# Mutating a nanobody against a winged helix-turn-helix protein

The target is a winged helix-turn-helix domain-containing protein from Pseudomonadota.

Target sequence: MVNTSRDHPNSGAAQRQRLLHRLRKGPATTIELRRDLDILMPAARVHELRHKHGEPIELVWTEAYTDAGRKHRVGLYLLHSGNGAGS

Starting nanobody, numbered sequentially: QVKLQQSGGGLVQPGGSLRLSCAASESILSAFLMGWYRQAPGNQRELVATIIGKDRINYADSVKGRFTISRDNAKNTVYLQMNNLEPGDTAVYYCNLYFPNSEPLLPQYWGQGTQVTVSS

This is the structural model for those sequences.
Amino acid sequence: MVNTSRDHPNSGAAQRQRLLHRLRKGPATTIELRRDLDILMPAARVHELRHKHGEPIELVWTEAYTDAGRKHRVGLYLLHSGNGAGS
Amino acid sequence: QVKLQQSGGGLVQPGGSLRLSCAASESILSAFLMGWYRQAPGNQRELVATIIGKDRINYADSVKGRFTISRDNAKNTVYLQMNNLEPGDTAVYYCNLYFPNSEPLLPQYWGQGTQVTVSS
Repeated sequence: MVNTSRDHPNSGAAQRQRLLHRLRKGPATTIELRRDLDILMPAARVHELRHKHGEPIELVWTEAYTDAGRKHRVGLYLLHSGNGAGS
Repeated sequence: QVKLQQSGGGLVQPGGSLRLSCAASESILSAFLMGWYRQAPGNQRELVATIIGKDRINYADSVKGRFTISRDNAKNTVYLQMNNLEPGDTAVYYCNLYFPNSEPLLPQYWGQGTQVTVSS
């Protein structure tokens, strides 16, 4: 039996709700959002939350080194409290 | 693996001060994000203060000018100095550390929570 309901558990609206709920509990990487929340394109969902829903979500970057010594960038999404725009 | 032990909470009158501590069992030098969240009964958890990298500090609007986050790398401890406390600051406070160096996952750790109660 195939369920084609508009309430599909992985709709854009469902993904935004899960993402927002998760970020209230702490920061999350793009990988964590994809893996743990079943969100293929977290950046698109964050864009919608920021611009259509006014949520103060920020992506922050740092550099880190792998065990092999290679430099890479690690990004985290943060949800701020209040109406301030994060940058 | 890393254990975070919180201390410093309690009961205080409005206008009072408390300093929360979050002591890590290992070095915090490589921590990318160090922060404090709080959750009051019936409310969602919210970000209070963060240190990102070496010296980028952010605060929630509701605590700016009253709270100060800091760290002491020699003691592997993150602090939240809370001044001019208000009843709206009553919550359980959680410290959080996020380390960048694990592929493909970045380990993050949480303290056990510390109750702060501001009552008239």

Every structure and binding outcome here is predicted rather than measured.

## Phe32Ile + Ile52Leu + Pro100Tyr + Asn101Val

Does mutating all three binding loops (CDRs) help? This variant ranks lower than the start. Originally, Phe32 and Ile52 meet the target strand around Val60, while Pro100 and Asn101 graze target Ala64. The variant cannot be placed reliably, so its contacts offer no explanation.

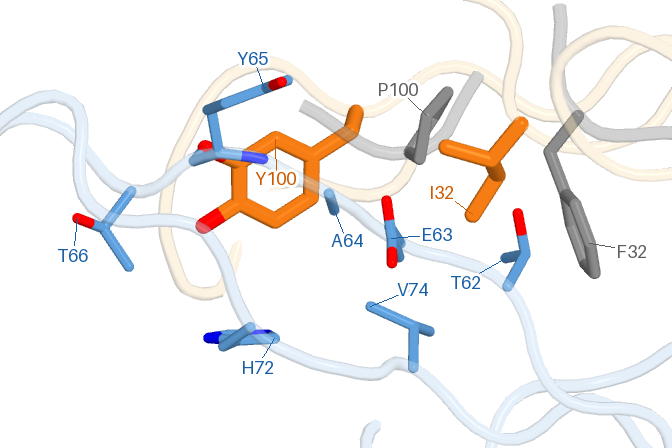
Phe32Ile and Pro100Tyr near target Thr62 and Ala64, with old side chains gray, new ones orange and target residues blue. Throughout, dashed lines are the polar contacts of just the one model drawn; the discussion ignores those that don't recur across predictions.

## Phe32Ile + Thr50Pro + Tyr98Trp + Ser102Pro

What if Phe32Ile comes with a tryptophan and two prolines? The combination is predicted to bind better and becomes the incumbent.

In CDR3, Trp98 keeps tyrosine's contacts with target Pro27 and Leu76, and its larger ring also reaches Thr29. Both prolines engage previously idle positions: Pro50 meets target Leu78, and Pro102 lies against target Tyr65, Thr66 and Asp67. Ile32 retains only target Thr62. Added packing and a stiffer CDR3 may both contribute.

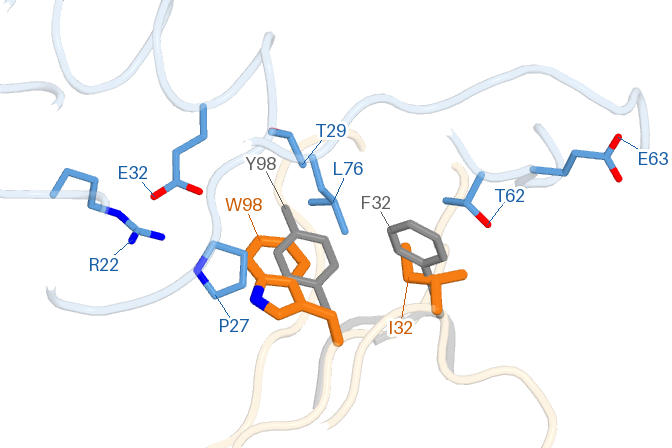
Tyr98Trp and Phe32Ile near target Pro27, Thr29, Thr62 and Leu76.

## Ile52Phe + Pro102Gly + Leu105Gly

Can the loops take a phenylalanine and two glycines? The variant falls far behind in the prediction, with no dependable pose. Glycine removes the side chains through which Pro102 met target Thr66 and Leu105 met target Glu32 and Arg35, and it may loosen CDR3.

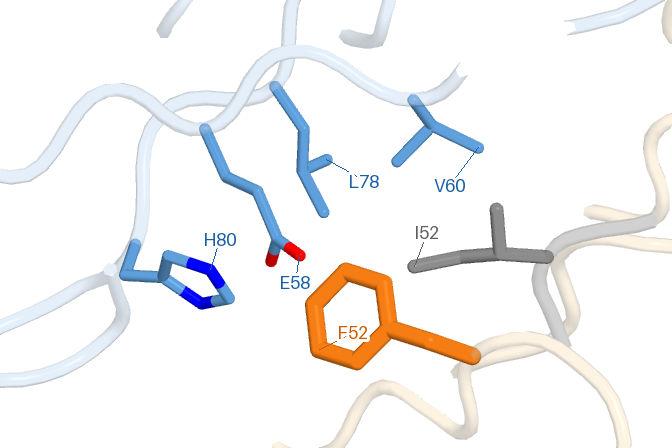
Ile52Phe near target Val60 and Leu78.

## Leu33Met + Gly53Leu + Pro107Glu

How do methionine, leucine and glutamate fare? They are predicted to improve binding, and all are carried forward.

Leu53 gives CDR2 a new hydrophobic contact with target Val60. Met33 stays on target Leu76 and Leu78 but leaves Pro27, and Glu107 makes no lasting contact. Elsewhere, Leu105 trades target Arg35 for Ala64 and Val74, and Leu106 gains target Thr62. Better coverage of these strands is a plausible cause.

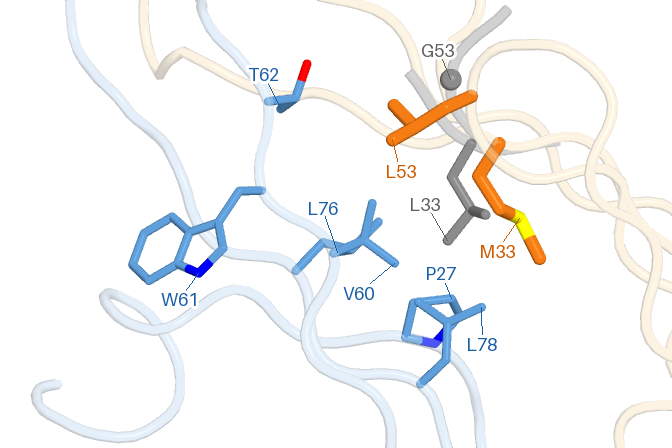
Leu33Met and Gly53Leu near target Val60, Leu76 and Leu78.

## Ile52Val + Trp98Tyr + Pro102Gly + Leu105Val

What happens when four side chains shrink? Predicted binding is much worse. Val52 still meets target Val60, but Gly102 and Val105 lose their packing around target Thr66. Tyr98 gives up target Thr29 for a hydrogen bond to Glu32, which apparently cannot compensate.

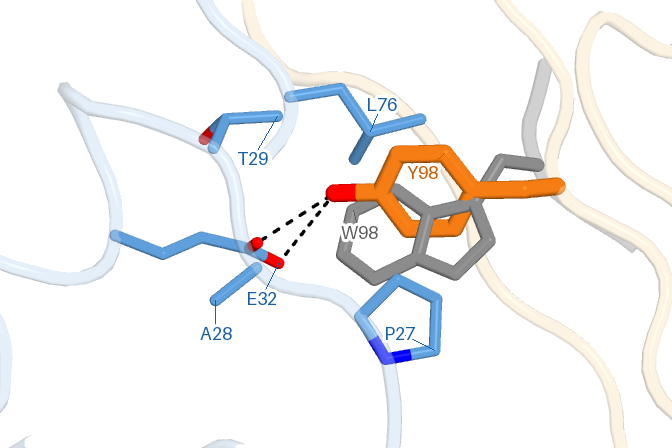
Trp98Tyr near target Pro27, Thr29 and Glu32.

## Met33Asp + Leu53Lys + Asn58Phe

Do two charges and an aromatic ring suit this surface? The variant ranks far lower and finds no reliable placement. Charges are probably costly to bury against target Val60, Leu76 and Leu78, and phenylalanine cannot reproduce Asn58's hydrogen bond to target His80.

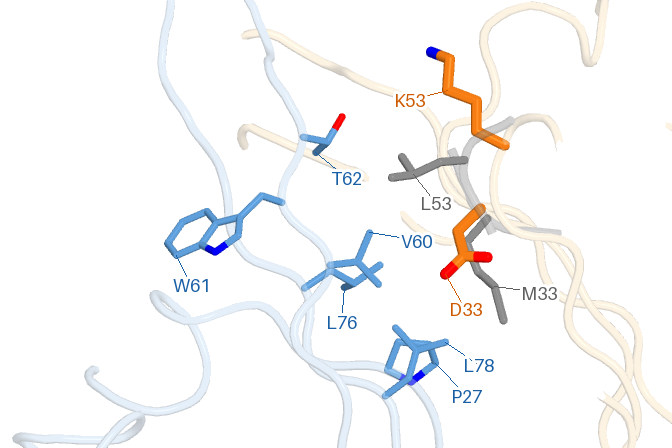
Met33Asp and Leu53Lys, overlaid on the incumbent's pose, near target Val60, Leu76 and Leu78.

## Leu53Thr + Leu105Phe

Can threonine and phenylalanine stand in for leucines? The pair is predicted to be harmful. Phe105 touches the same target residues as leucine, whereas the shorter, more polar Thr53 only brushes target Val60. That points to position 53, though neither mutation is tested alone.

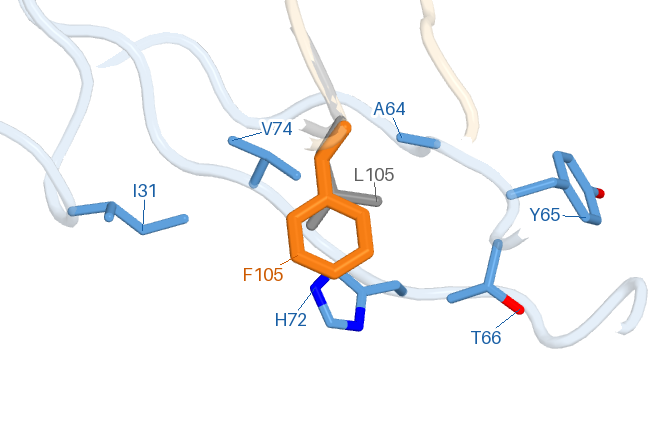
Leu105Phe near target Ala64, Thr66, His72 and Val74.

## Asn58Met + Tyr59Ser + Asn96Val + Leu106Ala

What do these CDR2 and CDR3 mutations do? They are predicted to impair binding severely. Met58 loses the hydrogen bond to target His80, and Ala106 loses leucine's packing against target Thr29, Thr62 and Val74. The nanobody shifts, suggesting that one or both were anchors.

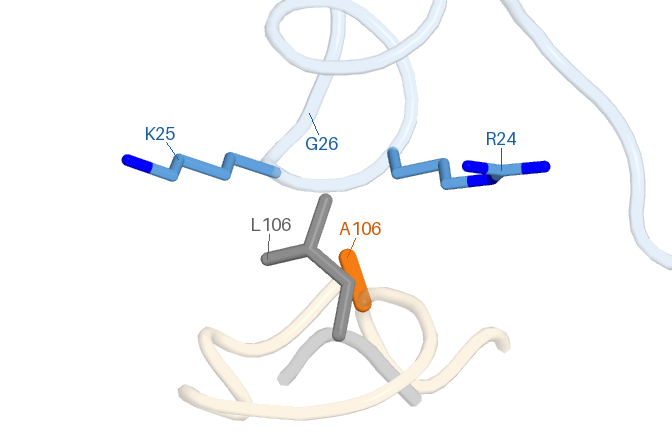
Leu106Ala, with the old binder overlaid on the new pose, near target Arg24, Lys25 and Gly26.

## Pro50His + Asn58Thr

Does CDR2 accept histidine and threonine? This variant comes out far behind in the prediction. Thr58 still touches target His80 but lacks asparagine's hydrogen bond, and His50, like proline, only skims the target. The lost bond may matter, as may histidine's bulk.

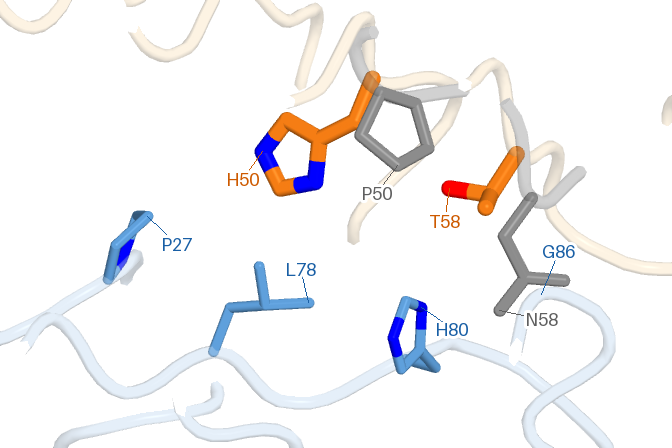
Asn58Thr and Pro50His near target Leu78 and His80.

## Pro50Leu + Ile52Glu + Pro102Gly

What about replacing both new prolines and adding an acid? The result ranks far lower, with no trustworthy pose. Glu52 may be a poor match for target Val60, where isoleucine rested, and could repel target Glu58. Pro102's ring is lost too.

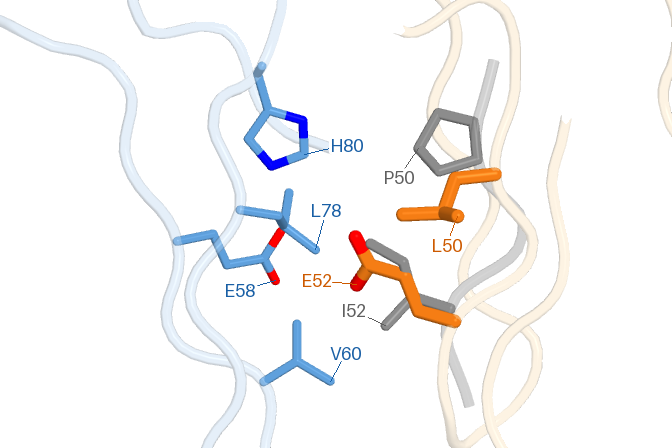
Ile52Glu and Pro50Leu near target Glu58, Val60 and Leu78.

## Leu53Ile + Asn96Asp

Do two size-preserving swaps matter? They are predicted to be very harmful, and the contacts do not clearly say why. Ile53 keeps target Val60 and adds Thr62, although framework Trp110 leaves target Gly26. Asp96, like asparagine, hardly reaches target Pro27, but its charge may be poorly accommodated.

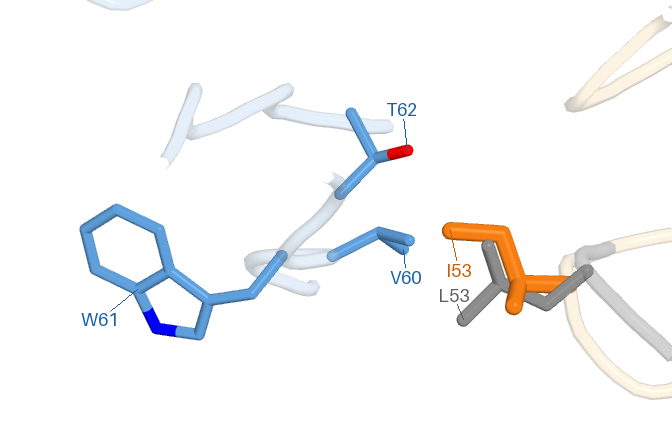
Leu53Ile near target Val60, Trp61 and Thr62.

## Met34Leu + Trp98Phe + Pro102Ser

How do leucine, phenylalanine and serine compare? Predicted binding drops sharply. Phe98 misses target Thr29, Ser102 exchanges proline's packing for a hydrogen bond to target Asp67, and framework Arg45 releases target Lys25. Position 34 has no stable contact either way.

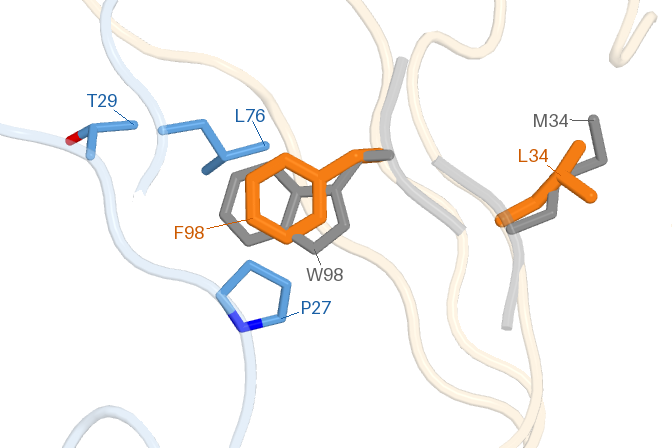
Trp98Phe and Met34Leu with target Pro27, Thr29 and Leu76.

## Ile52Phe + Leu53Ile + Trp98Tyr + Leu105Pro

Can four packing residues be reshaped together? The variant ranks far below the incumbent, and its placement is uncertain. The old side chains covered target Val60, Thr29 and Val74, so shape may count as well as hydrophobicity.

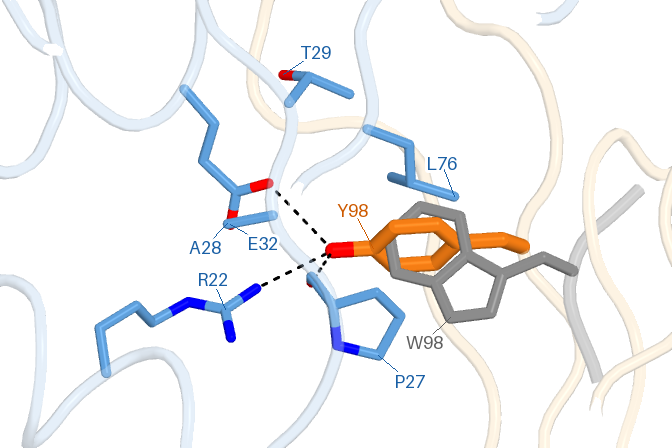
Trp98Tyr near target Pro27, Thr29 and Leu76.

## Leu53Asn + Trp98Tyr + Pro102Ser + Gln108Leu

What does a mostly polar set do? It is predicted to bind worse despite new hydrogen bonds, from Asn53 to target Thr62 and the Trp61 backbone, and from Tyr98 to target Glu32 and the Pro27 backbone. Positions 53, 98 and 102 all give up packing, and Leu108 makes only glancing contact. The bonds may not repay that loss and the cost of shedding water.

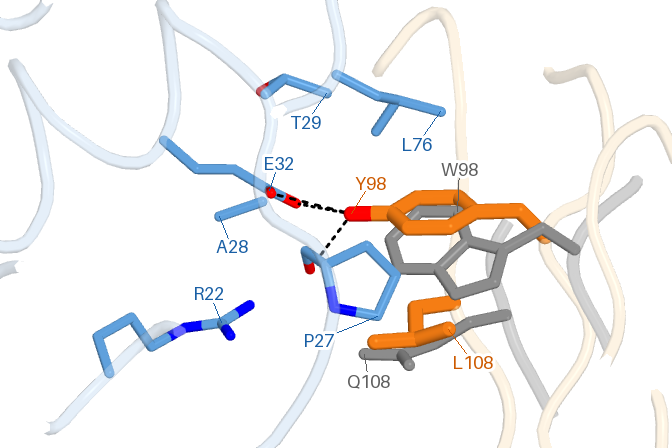
Trp98Tyr and Gln108Leu near target Arg22, Pro27 and Glu32.

## Arg56Gly + Tyr59Asn

How does trimming two CDR2 side chains play out? The variant ranks much lower. Arg56's salt bridge to target Glu58 disappears, and although Asn59 hydrogen bonds to that glutamate, the pose moves and Ile52 leaves target Val60. A neutral partner seems a poor substitute.

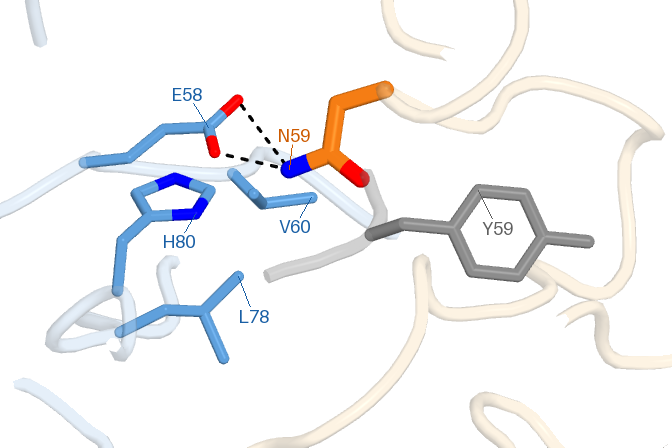
Tyr59Asn, with the old binder overlaid on the new pose, near target Glu58 and His80.

## Leu29Ala + Asn101Gln

Does shortening one side chain and lengthening another change anything? The pair comes out ahead in the prediction and becomes the incumbent. Contacts do not explain this: position 29 has no steady partner before or after, and Gln101 merely grazes target Ala64 and Tyr65, much as asparagine grazed Tyr65.

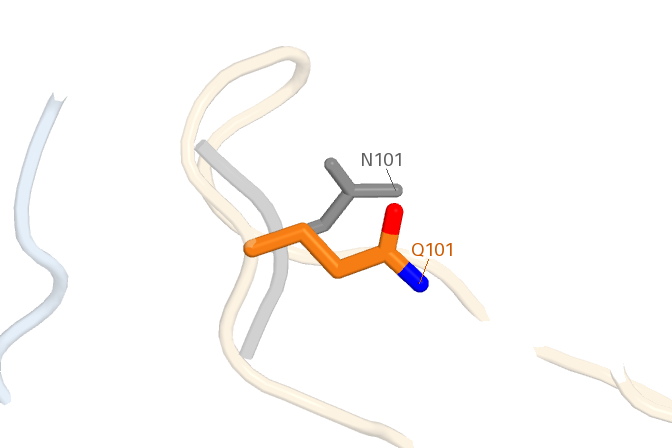
Asn101Gln, with no target residue close enough to be drawn.

## Ile32Phe + Trp98Tyr + Pro102Ser

What if three starting residues return? Binding is predicted to be far worse. Phe32 adds target Leu76, and Tyr98 and Ser102 form hydrogen bonds, but they lose target Thr29 and Thr66 respectively. This supports Ile32, Trp98 and Pro102 as a group without singling one out.

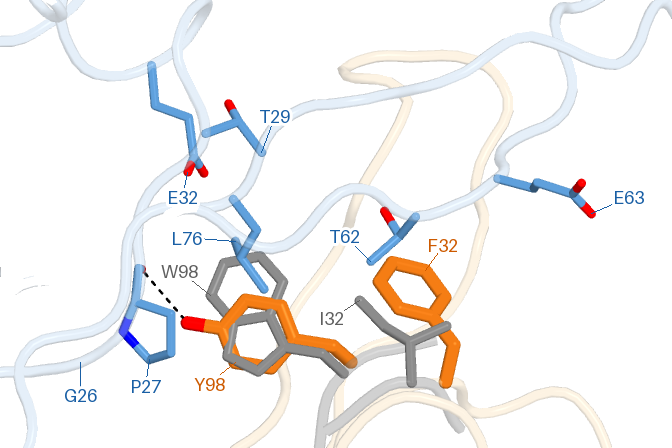
Trp98Tyr and Ile32Phe near target Pro27, Thr29, Thr62 and Leu76.

## What this target wants from a binder

The best design carries Leu29Ala + Phe32Ile + Leu33Met + Thr50Pro + Gly53Leu + Tyr98Trp + Asn101Gln + Ser102Pro + Pro107Glu. It ranks far above the start, with a confidently predicted interface.

Final sequence: QVKLQQSGGGLVQPGGSLRLSCAASESIASAIMMGWYRQAPGNQRELVAPIILKDRINYADSVKGRFTISRDNAKNTVYLQMNNLEPGDTAVYYCNLWFPQPEPLLEQYWGQGTQVTVSS

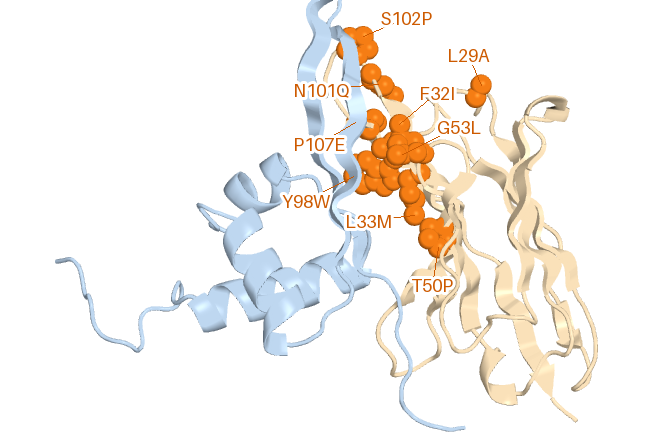
The final complex, with the target pale blue, the binder pale orange and mutated side chains as orange spheres.

Mutations always come in groups here, so individual preferences are inferences. The predictions favor well-fitted nonpolar side chains across the target's strands. In CDR3, that means a large aromatic, Trp98, on target Pro27, Thr29 and Leu76, a rigid Pro102 beside target Thr66 and Asp67, and Leu105 and Leu106 around target Val74. Ile32, Met33, Ile52 and Leu53 extend the packing over target Val60, Thr62 and Leu78.

The predictions also favor keeping specific polar partners: Arg56 for target Glu58 and Asn58 for target His80. Framework Gln44, Arg45 and Glu46 hydrogen bond to target Arg24, the Lys25 backbone and Ser81, although no variant mutates them.

They disfavor charges facing the hydrophobic patch, smaller side chains at CDR3's packing positions, and trading close packing for extra hydrogen bonds.